User: The target is 3-alpha-(or 20-beta)-hydroxysteroid dehydrogenase from Actinomycetota.

Target sequence: MLAAAEAAATQFGGIDIVVNNASALDRSGTEELSMKRYDLMQDINTRGTFLLSKAAIPQLRKAANPHILTLSPPLNLSPVWVGAHLGYTLSKYGMSLCTVGLAEELKADGIAANSLWPRTLIDTAAVRNIIGGASQARTPEIIADAAYAILARPSRECTGNLFIDDEVLAAEGVTDLSGYQRGEGELALDIFVDPA

Starting nanobody, numbered sequentially: DVQLVESGGGLVQPGGSLRLSCAASGDVLGIVRAGWYRQAPGKQRELVATIKYDGSTNYADSVKGRFTISRDNAKNTVYLQMNSLRPEDTAVYYCNAYILPRDFGAMDYWGQGTLVTVSS

Here is the predicted structure of the unmutated complex.
């Protein structure tokens, strides 16, 4: 990881933005979850987020508007969410704890650390082909547009947030979200998001 | 294939009591939030009471002190205890619940309704 970050900086002249988007998913309950799958989720989700961020800090410190953006959920401690998929939850909440901790640790450096999570299911290949519910999902463009809005903000003025995509867009004045919806049915909430 | 089924409606005299039940069946890991709504003939559906997973509740002003919403998370069931019933409580009562299935994504579900008639 450190060598890859140094090679990227050498080849491209620096690193301004890190996006922690890699994720592993296993929905097994505690008794059914193998430790191999537990370890995989921890390694990719939490450890991967920590390691990539750690490796990039020296280059991010040199950037004019450095951002670490992590695709991870709000830290909702409601037992109905935490208890549903505990192994997965631990691995994803570890990513969001990286955001909260890095934001404080790197504040003096002016390196932003924020998380972003969708309010609803997102129409990805996994949803379309494995999970189901694409007709109750928004298009991936909503996440991309929200990410762009966050990353465009001055890094010293936007850090430590656990954002929800449509709230980011609303803050930018975008309130008509119908263009992100493929179907006409009611949208399904993503995991970890409470209804209004 | 989640379903909500209400029961407990019927005819009751003013001042009487009824207990409505709403059972969630199918792929249910939990009920994130539930509530009771009612619709009198010729009127719009209105909120009666809600209950969150942690047990916190909210009531319409017209039923405060008379109605009590509760839940049994082990049975995936929500209740509405209706006391001191009045003729104006006559309506079809609907159960609503945000339900977390095993798949990702909680969704809003409605029951088909149960009729409560309060008359002398």
């Amino acid at each position: 990881m450190l060598a890859a970050a140094e090679a990227a900086a050498t080849q491209f002249g620096g690193i301004d933005i890190v996006v922690n988007n890699a994720s592993a998913l296993d929905r097994s309950g505690t008794e059914e979850l193998s430790m191999k799958r537990y370890d995989l989720m921890q390694d990719i989700n939490t450890r991967g987020t920590f390691l990539l961020s750690k490796a990039a800090i020296p280059q991010l410190r040199k950037a004019a508007n450095p951002h670490i953006l992590t695709l991870s959920p709000p830290l909702n401690l409601s037992p109905v969410w935490v208890g549903a998929h505990l192994g997965y939850t631990l691995s994803k909440y570890g990513m969001s704890l990286c955001t909260v901790g890095l934001a404080e640790e790197l504040k003096a450096d002016g390196i932003a650390a924020n998380s972003l999570w969708p309010r609803t299911l997102i129409d990805t290949a996994a949803v379309r082909n494995i999970i189901g519910g694409a007709s109750q999902a928004r298009t991936p463009e909503i996440i991309a547009d929200a990410a762009y809005a966050i990353l465009a903000r001055p890094s010293r003025e936007c850090t430590g947030n656990l954002f929800i995509d449509d709230e980011v867009l609303a803050a930018e004045g975008v309130t008509d979200l119908s263009g992100y919806q493929r179907g006409e049915g009611e949208l399904a909430l993503d995991i970890f998001v409470d209804p209004a | 294939d989640v379903q909500l089924v209400e029961s407990g409606g019927g005819l009751v005299q003013p001042g009487g009591s009824l207990r409505l039940s709403c059972a969630a069946s199918g792929d249910v890991l939990g009920i994130v939030r539930a509530g009771w709504y009612r619709q009198a003939p010729g009127k719009q559906r209105e909120l009666v009471a809600t209950i969150k997973y942690d047990g916190s509740t909210n009531y319409a002003d017209s039923v405060k002190g008379r109605f009590t919403i509760s839940r049994d998370n082990a049975k995936n069931t929500v209740y509405l205890q209706m006391n001191s019933l009045r003729p104006e409580d006559t309506a079809v009562y609907y159960c609503n619940a945000y339900i977390l299935p095993r798949d990702f994504g909680a969704m809003d579900y409605w029951g088909q309704g149960t009729l409560v008639t309060v008359s002398s």

Model: Every structure and effect here is a computed prediction, and none has been confirmed by experiment.

User: Round 1 makes two swaps in the binder's CDR3, Y98R and L100N. What happens?

Model: Y98 rests on the target's L189 and P195, and L100 on its V80 and W81. The variant ranks far worse, with no reliable pose. Both swaps put polar groups against nonpolar surfaces, and either could be responsible.

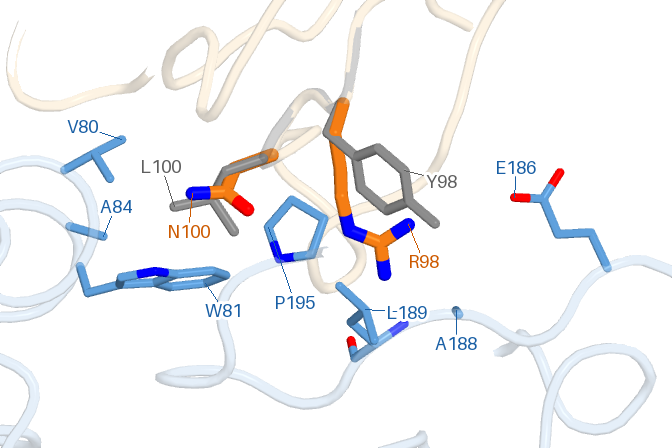
Y98R and L100N overlaid on the earlier pose near V80, W81, L189 and P195, with old side chains gray, new ones orange and target residues blue. Dashes in these pictures mark polar contacts in a single prediction; the discussion ignores those that don't recur across predictions.

User: What about A106G, also in CDR3?

Model: A106 lies against target W81 and forms a backbone hydrogen bond with L189. The ranking is essentially unchanged, so the starting design remains the template. Glycine only grazes A188 and L189, and the contacts don't explain why that costs so little.

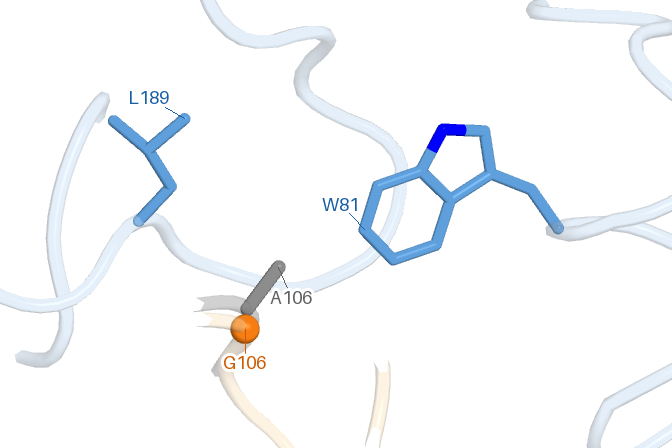
A106G beside target W81 and L189.

User: And L29F in CDR1?

Model: L29 touches just A84, in a target helix. Predicted affinity is higher, and this becomes the template. F29 reaches V80 and G83 as well as A84, probably because a flat ring covers more of this shallow, nonpolar surface.

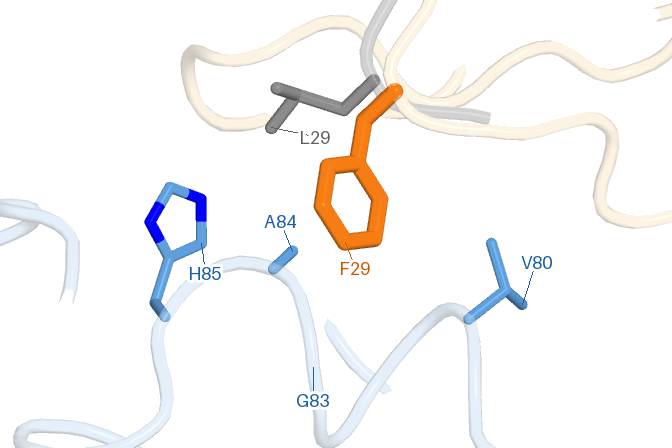
L29F with target V80, G83 and A84.

User: Round 4 combines F29L with I99V.

Model: F29 covers that helical patch, while I99 in CDR3 has no lasting target contact. The pair ranks far worse. L29 again reaches only A84, and binder L100 loses target V80. The drop exceeds the previous gain, so I99V may contribute, perhaps by altering the loop's support.

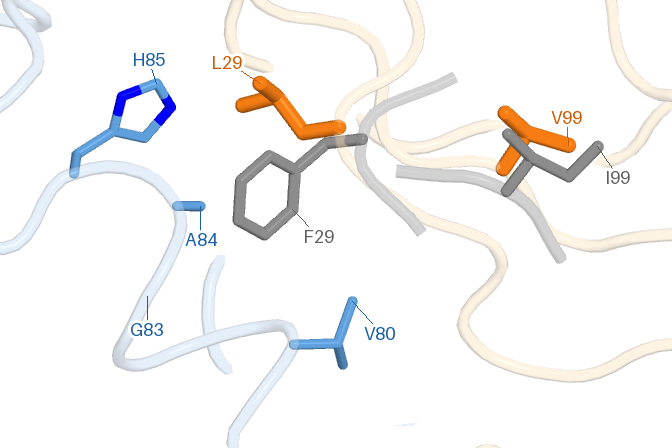
F29L and I99V, with target V80, G83 and A84.

User: How do V32Y and Y53K fare together?

Model: V32 in CDR1 sits against target W81 and P195, and Y53 in CDR2 against P79 and V80. Predicted affinity is much lower, and the binder has no dependable placement. Crowding at 32 or charge at 53 could explain it.

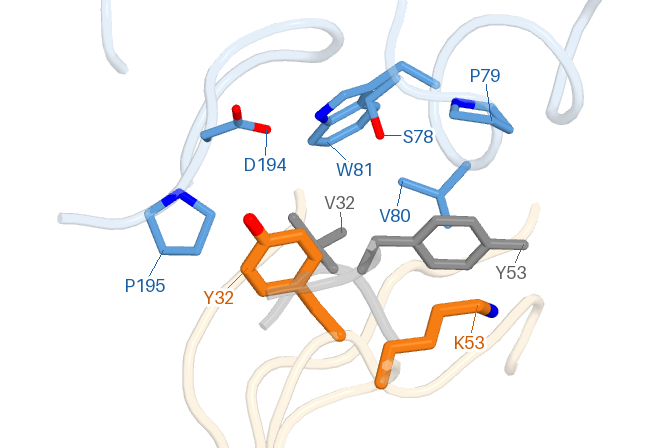
V32Y and Y53K near target P79, V80, W81 and P195.

User: What does Y53E do alone?

Model: It replaces the ring lying on target P79 and V80. This ranks far worse and leaves the pose uncertain. A carboxylate is probably a poor partner for those nonpolar side chains.

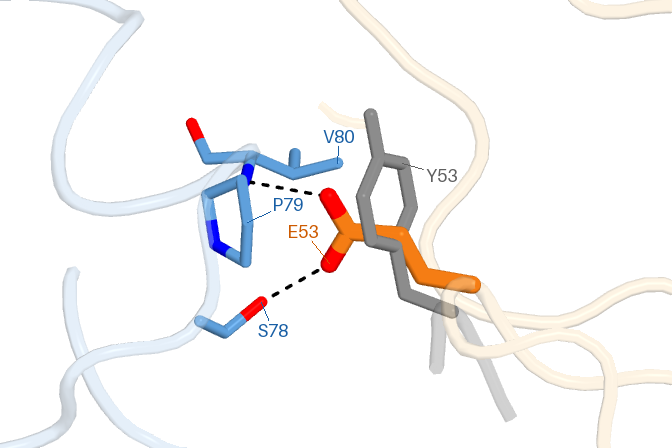
Y53E beside target S78, P79 and V80.

User: Round 7 pairs G30E and R33H in CDR1.

Model: G30 brushes target V80, while R33 leans on P195 and hydrogen-bonds to the backbone of A196. Predicted affinity is far lower, with no trustworthy pose. Histidine may be too short for that bond, or glutamate may not fit where glycine does.

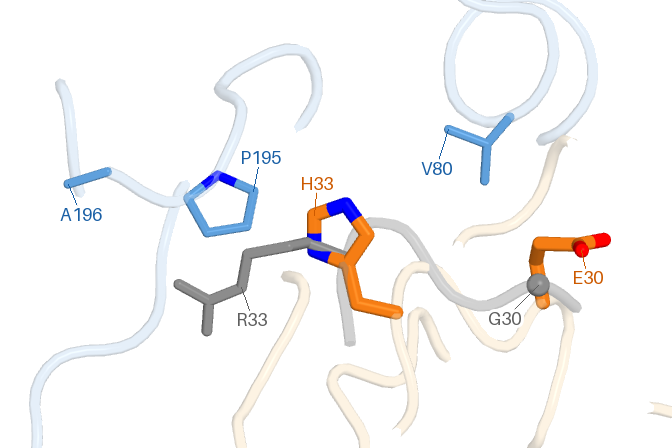
G30E and R33H with target V80, P195 and A196.

User: And Y53L?

Model: The same tyrosine on target P79 and V80 now gives way to a branched, nonpolar side chain. It too ranks far worse, without a convincing pose. Hydrophobicity alone seems insufficient, which suggests the ring's shape or its hydroxyl matters.

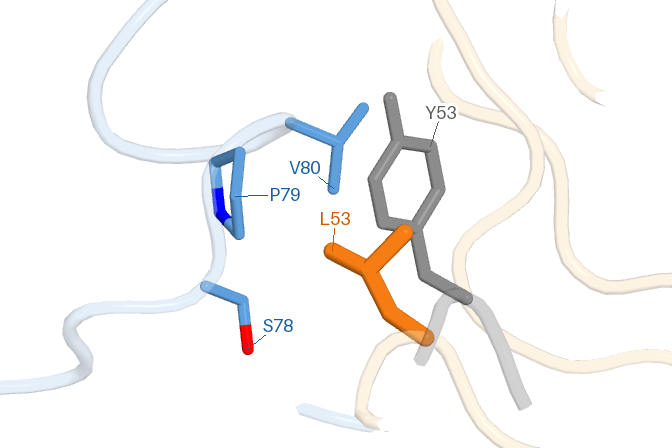
Y53L beside target S78, P79 and V80.

User: What follows from Y98F?

Model: Y98 contacts target L189 and P195, and this swap removes only its hydroxyl. Predicted affinity is lower. F98 keeps both partners, so the contacts leave the loss unexplained.

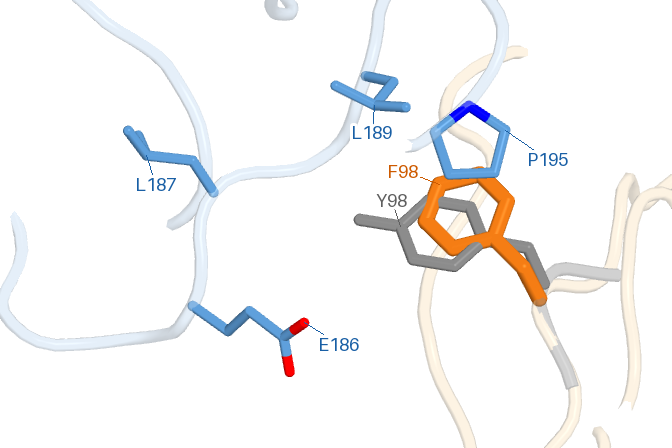
Y98F with target L189 and P195.

User: Round 10 is F104P in CDR3.

Model: F104 nestles against the target's R27, I131 and I191. The swap ranks worse. Proline keeps only R27, so the likely costs are lost contact with the isoleucines and a more constrained backbone.

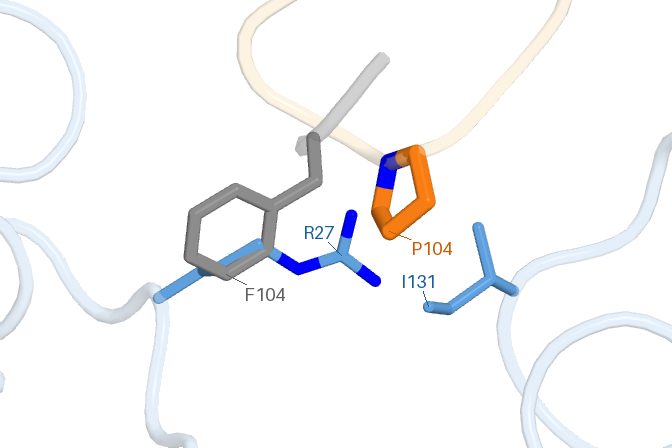
F104P near target R27 and I131, with the old binder overlaid on the new pose.

User: What about Y98P with L100F?

Model: Y98 covers target L189 and P195, and in this template L100 meets V80, W81 and A84. The result ranks far worse, and no credible pose emerges. Proline may distort the base of CDR3, or phenylalanine may crowd W81.

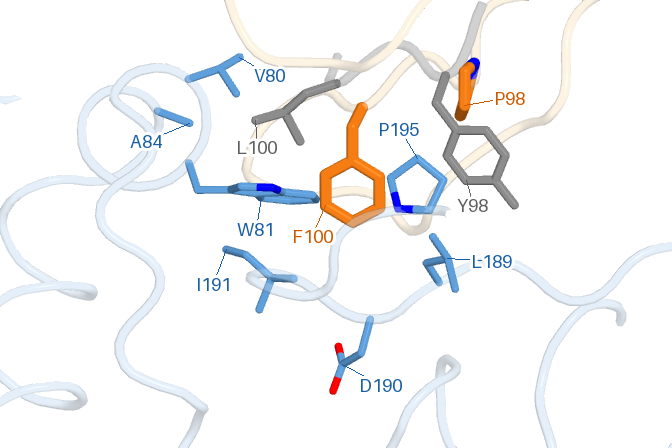
Y98P and L100F overlaid on the earlier pose near target V80, W81, L189 and P195.

User: How does F29Y compare?

Model: F29 spans target V80, G83 and A84. With tyrosine, predicted affinity is lower. Y29 keeps V80 and A84 and hydrogen-bonds to the backbone of G83 and A84, while binder F104 picks up G132. Those bonds may not repay the cost of stripping water from the hydroxyl.

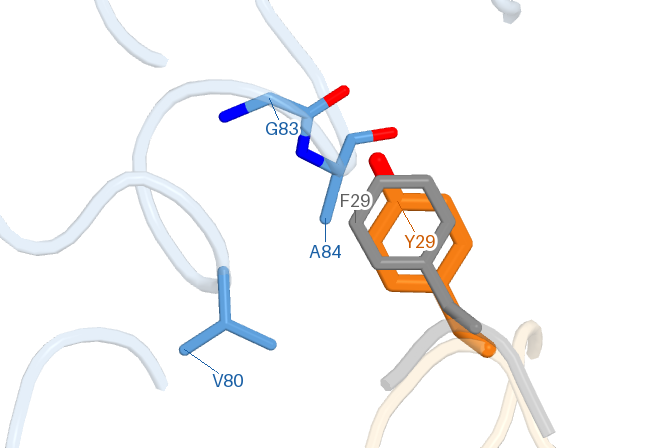
F29Y against target V80, G83 and A84.

User: Round 13 tries V32R.

Model: V32 fits against target W81 and P195. Arginine ranks far worse, with the pose unresolved. A long, charged side chain probably cannot settle into this nonpolar spot.

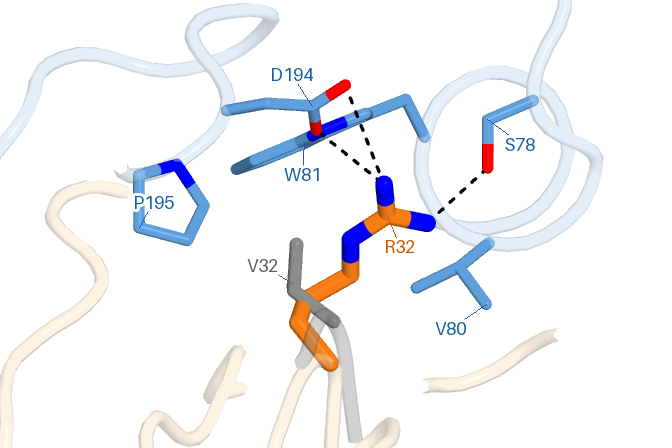
V32R near target W81, D194 and P195.

User: And Y53W?

Model: Y53 lies across target P79 and V80. Tryptophan ranks worse, though by less than glutamate or leucine. It keeps P79 but trades V80 for S78, suggesting that an aromatic ring helps and tyrosine's fits best.

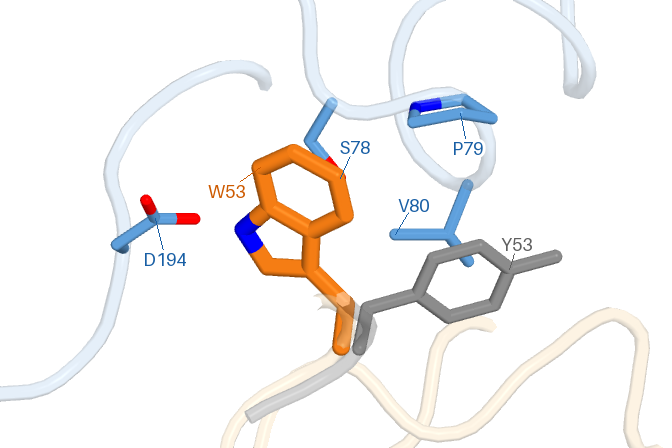
Y53W with target S78, P79 and V80.

User: What happens with R33Y and Y98G?

Model: Both original residues touch target P195, with R33 also bonding to A196 and Y98 resting on L189. Predicted affinity is much lower, and the placement is unreliable. Losing the arginine's bond, the ring at 98, or both could account for it.

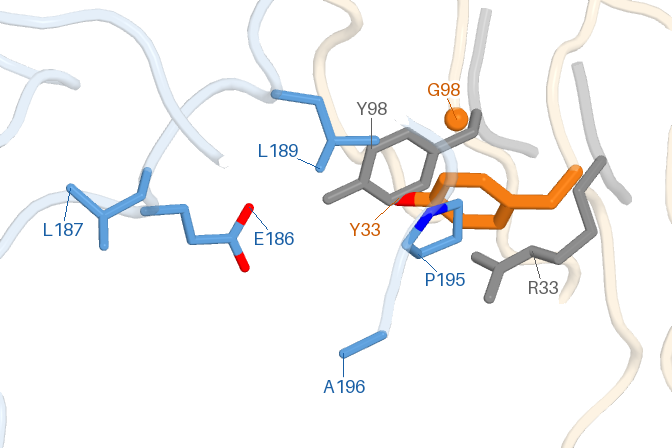
R33Y and Y98G near target L189, P195 and A196.

User: Round 16 is V32A.

Model: This trims the valine that meets target W81 and P195. The variant ranks far worse and has no well-defined pose. Taken with arginine, that suggests a site needing a nonpolar side chain of about valine's size.

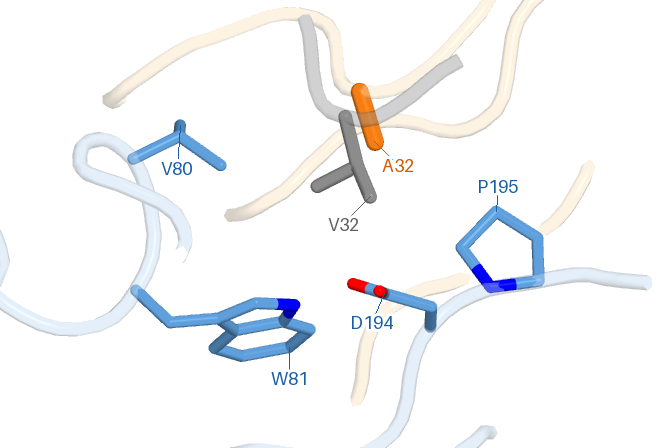
V32A near target W81 and P195.

User: What about Y98W with D108N?

Model: Y98 sits on target L189 and P195, while D108 in CDR3 lies near the similarly negative E186. Predicted affinity is higher, and both swaps enter the template. W98 keeps the same partners, and N108 just brushes E186. Binder F104 gains G133, Q136 and A188, while V32 loses P195. A broader ring and relief of charge repulsion are both plausible causes, but neither is tested alone.

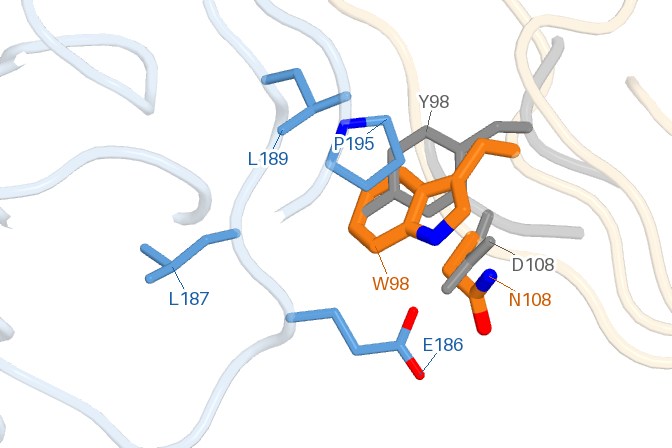
Y98W and D108N with target E186, L189 and P195.

User: Round 18 combines F104L and M107F in CDR3.

Model: F104 now contacts target L121, I131, G132, G133, Q136 and A188, and M107 meets Q136, E186 and A188. The pair ranks better and becomes the template. L104 only skims R27, L121, I131 and I191, while F107 lies on L121, Q136 and A188. Elsewhere, binder V32 regains P195, A106 meets W81 and N108 settles against E186, though D103 loses a backbone hydrogen bond to R27. The ring at 107 may take over part of F104's role, but the credit cannot be divided.

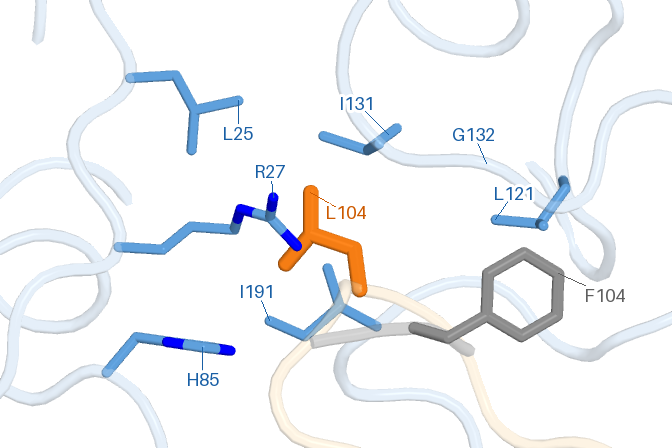
F104L near target R27, L121, I131 and I191.

User: Which design is best overall?

Model: The round 18 design, carrying L29F, Y98W, F104L, M107F and D108N. It ranks far better than the start, and its predicted interface is confident.

Its sequence is: DVQLVESGGGLVQPGGSLRLSCAASGDVFGIVRAGWYRQAPGKQRELVATIKYDGSTNYADSVKGRFTISRDNAKNTVYLQMNSLRPEDTAVYYCNAWILPRDLGAFNYWGQGTLVTVSS

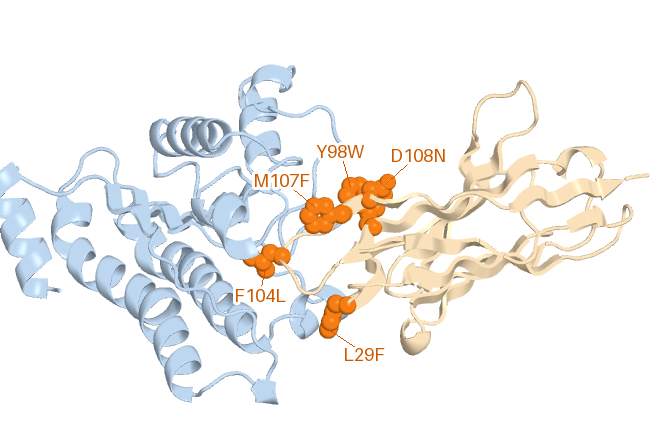
The final complex, with the target pale blue, the binder pale orange and side chains that differ from the start as orange spheres.

User: What does this target want from a binder?

Model: The predictions favor close nonpolar packing on two areas. On the target's P79 to A84 stretch, they prefer phenylalanine at binder position 29 and tyrosine at 53, with L100 retained against V80 and W81. Valine at 32 bridges from W81 to the second area, around L189 and P195, where a large aromatic at 98 fits. The best design also has F107 on L121, Q136 and A188, a leucine at 104, and neutral N108 beside E186, although these swaps and W98 are only tested in pairs.

Polar links complete the modelled interface: binder R33 to the backbone of target A196, R102's backbone to H85, D103's salt bridge to R27, and A106's backbone to L189. Their individual value is not established, and position 106 tolerates glycine.

The predictions disfavor shrinking V32, putting charge at 32 or 53, replacing Y53 with leucine or tryptophan, adding a hydroxyl to F29, phenylalanine at 98 and proline at 104.